Client: A phenylalanine stands out from a helix in the site on my target, a DNA-binding transcriptional regulator. The design is a 74-residue minibinder.

Target: MEAAEVTELVKQALPDCEVQVQVDGNHYMVVVVGEVFEGLPTIKRQQMINKVLFQHIMDGTIHALHPKAFTPAEWAARQG

Starting binder: SGGFERTFRAYISLIERLIREGRKREALITTREAFSRLMNFVDSAGDDDEITEEEDKALKEFQESLFEYLDYND

The predicted pose of the binder on its target:
């Protein structure tokens, strides 16, 4: 799948989030930034992303998904 | 909560054994089954129980392993 296709799927499911996707072969790094993640443990945040792409994981289109979820505050802290 | 860790550890052990035995197709099928169970567990845990910080770490590590096995057995 192209990075733009993954980006569109994730933005449709999480429309209030910023989404960045990097594709390297069958490896997908998906960075999602949104207030929706506030107060959630990491695995719950990642599942919100993985659920969007679950069909593609199970049919072998995506073999390695690296979901990274941040609140805007957490993301801003990484820039500092 | 300790039961889920035992279940997932058993999946890891089985997948690794299948890989060592050269049974790649079975390892892939088992990995996909384990991934489905992981997602179901995380989904239902959010409905009834809080996931502890320790459980969060263990589940994340398990998920990362499963993605590695999916890549290996392609």
């Amino acid at each position: 799948m192209e990075a733009a296709e993954v980006t569109e799927l994730v933005k449709q499911a999480l429309p209030d989030c910023e989404v960045q996707v990097q594709v390297d072969g069958n490896h997908y790094m998906v960075v999602v930034v949104g207030e929706v993640f506030e107060g959630l443990p990491t695995i719950k945040r990642q599942q919100m992303i993985n659920k969007v792409l679950f069909q593609h994981i199970m049919d072998g289109t995506i073999h390695a998904l690296h979901p990274k979820a941040f609140t805007p505050a957490e993301w801003a802290a990484r820039q500092g | 909560s300790g039961g889920f860790e035992r279940t997932f550890r058993a999946y890891i052990s089985l997948i690794e054994r299948l890989i060592r035995e050269g049974r790649k197709r079975e390892a892939l099928i088992t990995t996909r089954e384990a991934f489905s169970r992981l997602m179901n567990f995380v989904d239902s845990a959010g409905d009834d129980d809080e996931i502890t910080e320790e459980e969060d770490k263990a589940l994340k590590e398990f998920q990362e392993s499963l993605f590695e096995y999916l890549d290996y057995n392609d």

Consultant: That is target Phe54, which the binder's second helix meets while its third helix lies alongside. Every structure and outcome here is computed; none of these binders has been made or assayed.

Client: True or false: R32W+F67E would cost the binder some binding.

Consultant: True, the predicted loss is large. Binder Arg32 hydrogen-bonds to the backbone of target Met58, and binder Phe67 rests against target Ile57, Ala64 and Leu65. The variant has no reliable placement, and the blame cannot be divided.

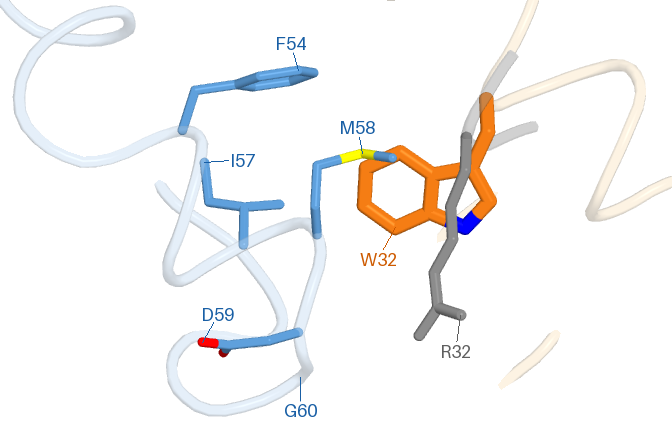
R32W, old side chain gray and new orange, with target Phe54, Ile57 and Met58 in blue. Here and below, any dashes link polar atoms that lie close in one sampled model; some don't hold up in repeat predictions, and the text doesn't count them.

Client: How would you describe the impact of D56W?

Consultant: Strongly negative, by prediction. Binder Asp56, in helix 3, hydrogen-bonds to the backbone of target Thr42 and Ile43. Tryptophan is bulky and cannot accept those bonds, which probably explains why no convincing complex emerges.

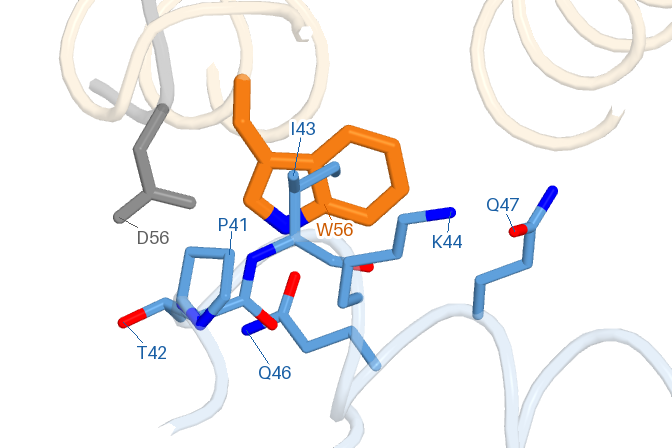
D56W overlaid on the earlier pose, beside target Pro41, Thr42 and Ile43.

Client: Does F35S+F67V strengthen, weaken or preserve binding?

Consultant: Weakens it greatly, by this estimate. Binder Phe35 covers target Phe54, Ile57 and Met58. Removing its ring along with binder Phe67's plausibly sacrifices too much hydrophobic surface, though the variant's position is uncertain.

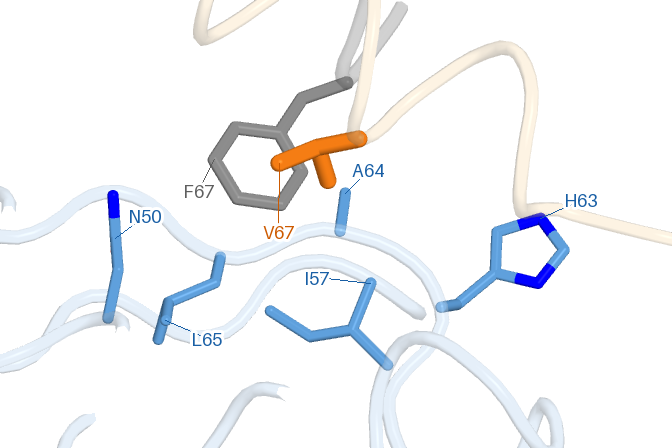
F67V beside target Ile57, Ala64 and Leu65.

Client: True or false: F35W+L59A would cost binding.

Consultant: True, a loss is predicted. Binder Trp35 trades target Ile57 for Asn50, while binder Ala59 still touches target Ile43, as leucine does. Hydrogen bonds from the binder's backbone to target Lys44 and Gln47 disappear, suggesting that helix 2 shifts.

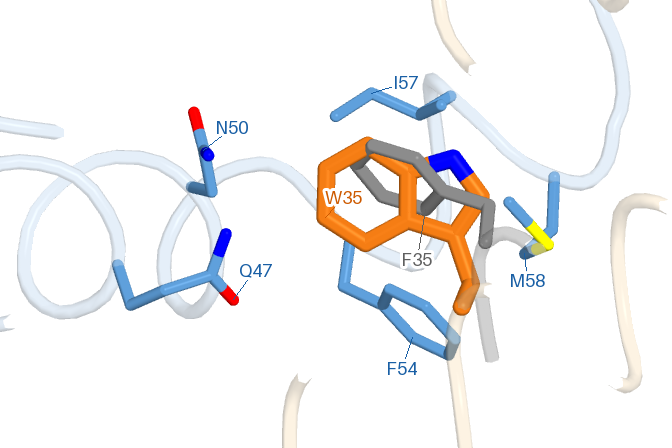
F35W beside target Asn50, Phe54 and Met58.

Client: What is the impact of F35T+L59I+F67W?

Consultant: Very negative, the prediction says. Three hydrophobic contact residues change shape together, and no trustworthy structure shows which matters. The starting binder remains the incumbent.

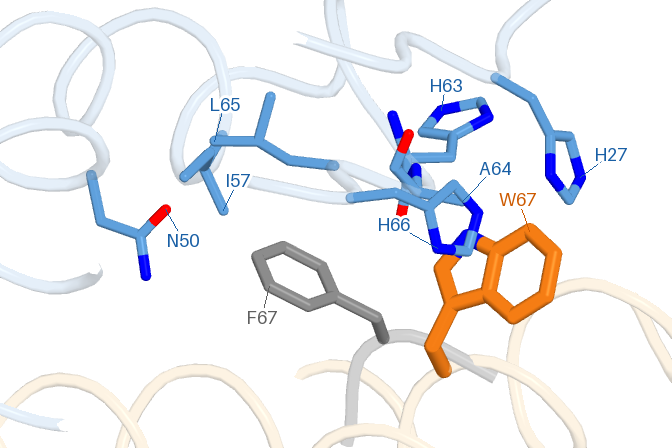
F67W overlaid on the earlier pose, near target Ile57, Ala64 and Leu65.

Client: Your best estimate for K60V?

Consultant: It strengthens predicted binding and becomes the incumbent. Binder Lys60, in helix 3, only grazes target Thr42, Ile43 and Gln46, whereas valine settles against the first two. A compact, branched hydrocarbon probably suits that surface better than a flexible, charged chain.

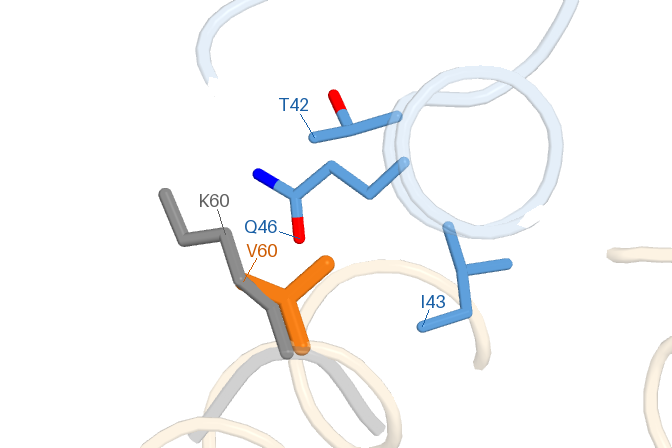
K60V beside target Thr42, Ile43 and Gln46.

Client: True or false: adding V42L+L70S would cost binding.

Consultant: False; predicted binding is about the same, so the incumbent stays. Binder Leu42 stops packing against target Lys44 but keeps its backbone bond there and its contacts with target Ile43 and Gln47. Binder position 70 is peripheral as either leucine or serine.

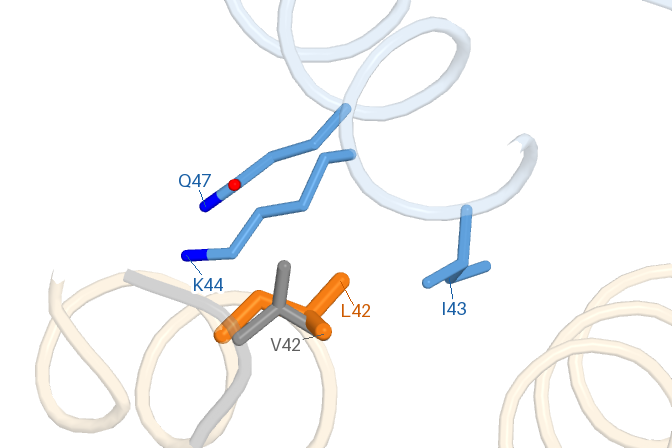
V42L beside target Ile43, Lys44 and Gln47.

Client: How would you describe D43Y+D47Y+D71H?

Consultant: Negative, as modelled. The tyrosines reach target Lys51 and Leu40, where the aspartates make little contact, and binder position 71 switches its hydrogen bond from target His27 to the His63 backbone. But binder Phe35 loses target Ile57, and binder Val42 its bond to target Lys44. The additions apparently don't repay the losses.

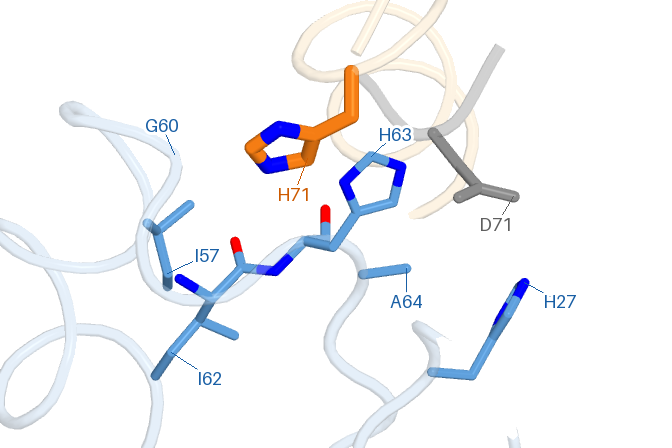
D71H beside target His27, His63 and Ala64.

Client: Does S36A+F67K strengthen, weaken or preserve binding?

Consultant: Weakens, by this estimate. Binder Ala36 rests on target Phe54, which serine only skims. Binder Lys67 bonds to the backbone of target Leu65 but gives up the ring's packing, and binder Asp71's bond to target His27 also goes. A charge likely suits this largely nonpolar patch poorly.

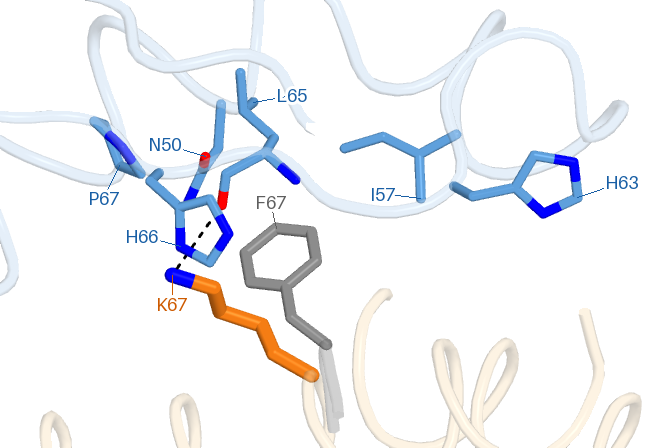
F67K beside target Asn50, Ile57 and Leu65.

Client: True or false: S36I+D56Y+Q63S would cost binding.

Consultant: True, and the predicted cost is heavy. In the incumbent, binder Asp56 holds the backbone of target Thr42 and Ile43, and binder Gln63 hydrogen-bonds to target Gln46 and Asn50. Tyrosine may be too large for the first job and serine too short for the second. With no dependable structure, none of the three mutations can be singled out.

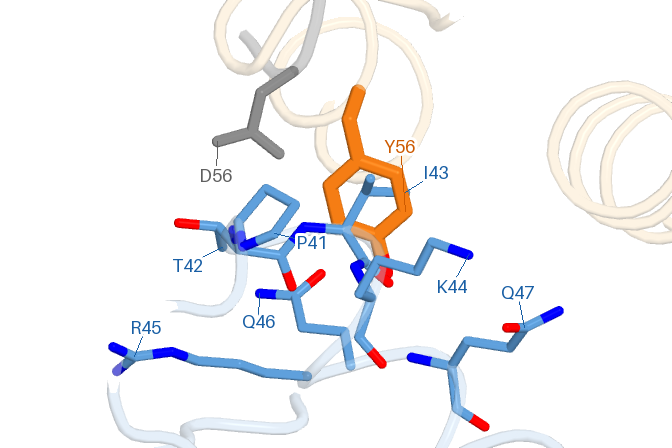
D56Y overlaid on the earlier pose, beside target Pro41, Thr42 and Ile43.

Client: What is the impact of M39R+L59M?

Consultant: Negligible, by prediction, and the incumbent stays. Binder Arg39 lies against target Lys51 and Phe54 as methionine does, perhaps using its long hydrocarbon stem, though its backbone bond to target Gln47 is gone. Binder Met59 keeps leucine's contact with target Ile43. Bonds to target Lys44 and His63 also lapse, and the contacts don't explain why that costs so little.

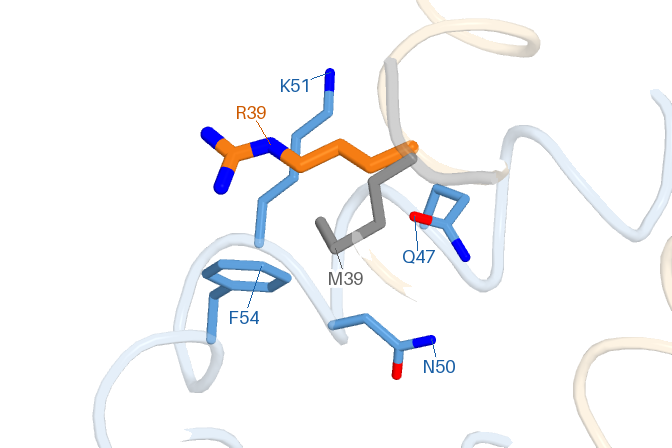
M39R beside target Gln47, Lys51 and Phe54.

Client: Your best estimate for F67R alone?

Consultant: It weakens predicted binding. Arginine hydrogen-bonds to target His66 and the Leu65 backbone, yet target Ile57 loses contact with both binder positions 35 and 67. As with lysine, new polar bonds apparently don't compensate for bringing a charge onto hydrophobic surface.

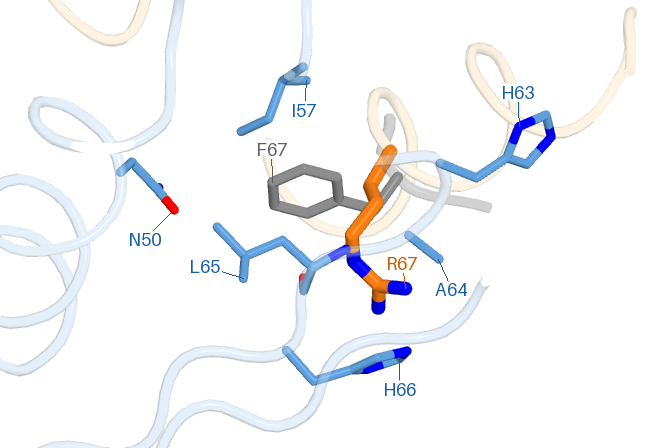
F67R beside target Ile57, Leu65 and His66.

Client: True or false: G46D would cost binding.

Consultant: False; modelled binding is retained, with no gain to displace the incumbent. Binder Gly46, in the loop between helices 2 and 3, bonds through its backbone to target Lys44. Aspartate only brushes that lysine and forms no salt bridge, while binder Met39 picks up target Asn50. The small changes may cancel.

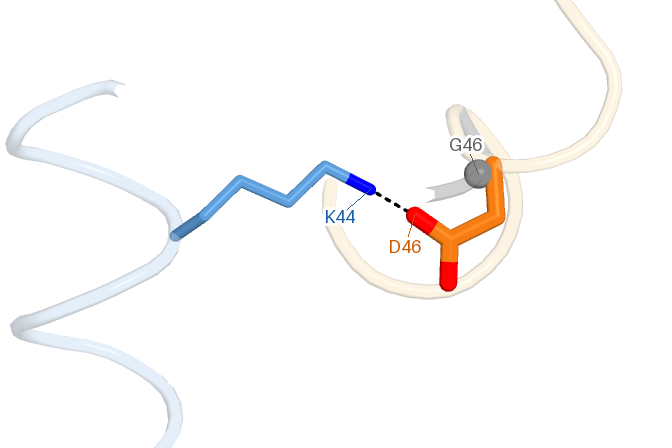
G46D beside target Lys44.

Client: How would you describe the impact of M39F+A45I?

Consultant: Positive, by prediction, making this variant the incumbent. Binder Phe39 keeps methionine's contacts with target Lys51 and Phe54 and spreads onto target Gln47 and Asn50. In the loop, binder Ile45 leans on target Lys44 and bonds to it through the backbone, where alanine hardly reaches. Binder Phe35 loses target Met58, and binder Val42 its packing on target Lys44. The larger side chains probably fill the interface better, though either could be responsible.

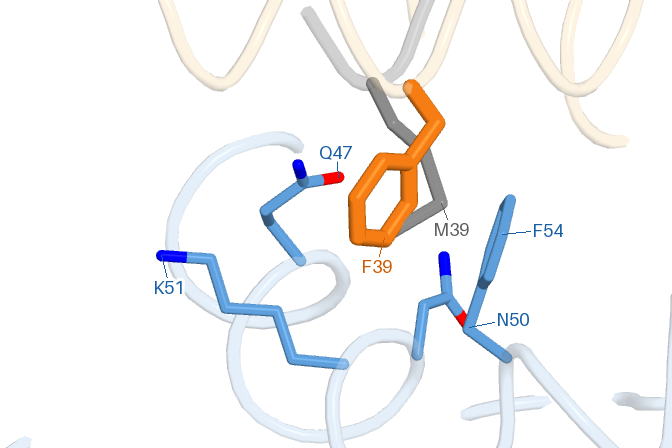
M39F beside target Gln47, Asn50, Lys51 and Phe54.

Client: Does S36A+N73L+D74Q strengthen, weaken or preserve binding?

Consultant: Strengthens, by this estimate, so all three join the incumbent. Binder position 36 stays at the fringe of target Phe54 and Met58, and binder position 73 has no lasting contact before or after. At the binder's tip, Gln74 still rests on target His63 but lacks aspartate's hydrogen bond. These contacts don't explain the gain; alanine and leucine may simply stabilize their helices.

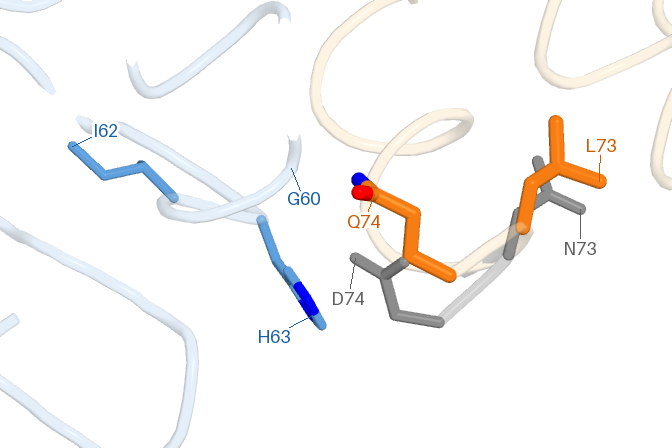
D74Q and N73L, with target Gly60, Ile62 and His63.

Client: True or false: Q63L would cost binding.

Consultant: True, binding is expected to fall. Binder Gln63, in helix 3, hydrogen-bonds to target Gln46 and Asn50. Leucine touches target Ile43 instead and has no amide to offer those polar side chains. This position seems to need hydrogen bonding more than extra hydrophobic contact.

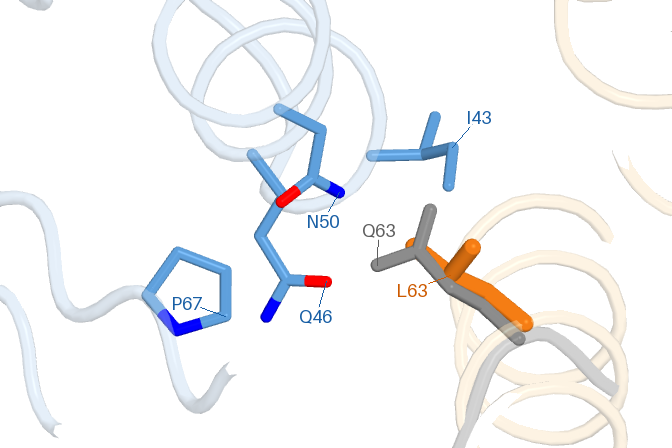
Q63L beside target Ile43, Gln46 and Asn50.

Client: What is the impact of A36V+F67V?

Consultant: Negligible, as modelled, so the incumbent stays. Binder Val36 sits more firmly on target Met58 than alanine does, while binder Val67 keeps target Ala64 but loses Ile57 and Leu65. One mutation may offset the other. In this setting, with binder Phe35 intact, a small nonpolar residue at 67 appears tolerable.

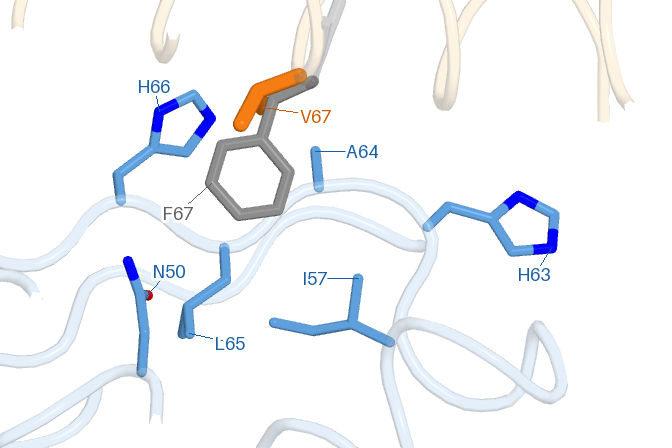
F67V beside target Ile57, Ala64 and Leu65.

Client: Which design is best overall?

Consultant: The one carrying S36A+M39F+A45I+K60V+N73L+D74Q. It is predicted to bind far better than the starting binder, with a confidently modelled interface.

Final binder: SGGFERTFRAYISLIERLIREGRKREALITTREAFARLFNFVDSIGDDDEITEEEDKALVEFQESLFEYLDYLQ

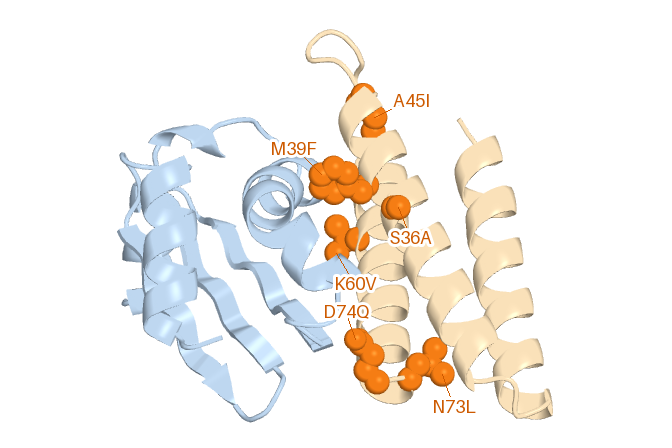
The final complex, target pale blue and binder pale orange, with side chains that differ from the start as orange spheres.

Client: What does this target want from a binder?

Consultant: The predictions favor hydrophobic cover on two patches. On one, binder Phe35 and Phe39 meet target Phe54, with binder Phe67 alongside on target Ile57, Ala64 and Leu65. On the other, binder Val42, Leu59 and Val60 surround target Ile43, and similar nonpolar residues appear acceptable at 42 and 59.

They also favor specific polar partners: binder Asp56 for the backbone of target Thr42 and Ile43, and binder Gln63 for target Gln46 and Asn50. Binder Arg32, Asp43 and Asp71 add links to the target's Met58 backbone, Lys51 and His27 respectively, though no variant isolates their worth.

On the binder, they argue against aromatics at 56, leucine at 63, lysine at 60 and a charge at 67. Phe35 is best left alone, since every variant replacing it fares worse in the predictions, although always alongside other mutations.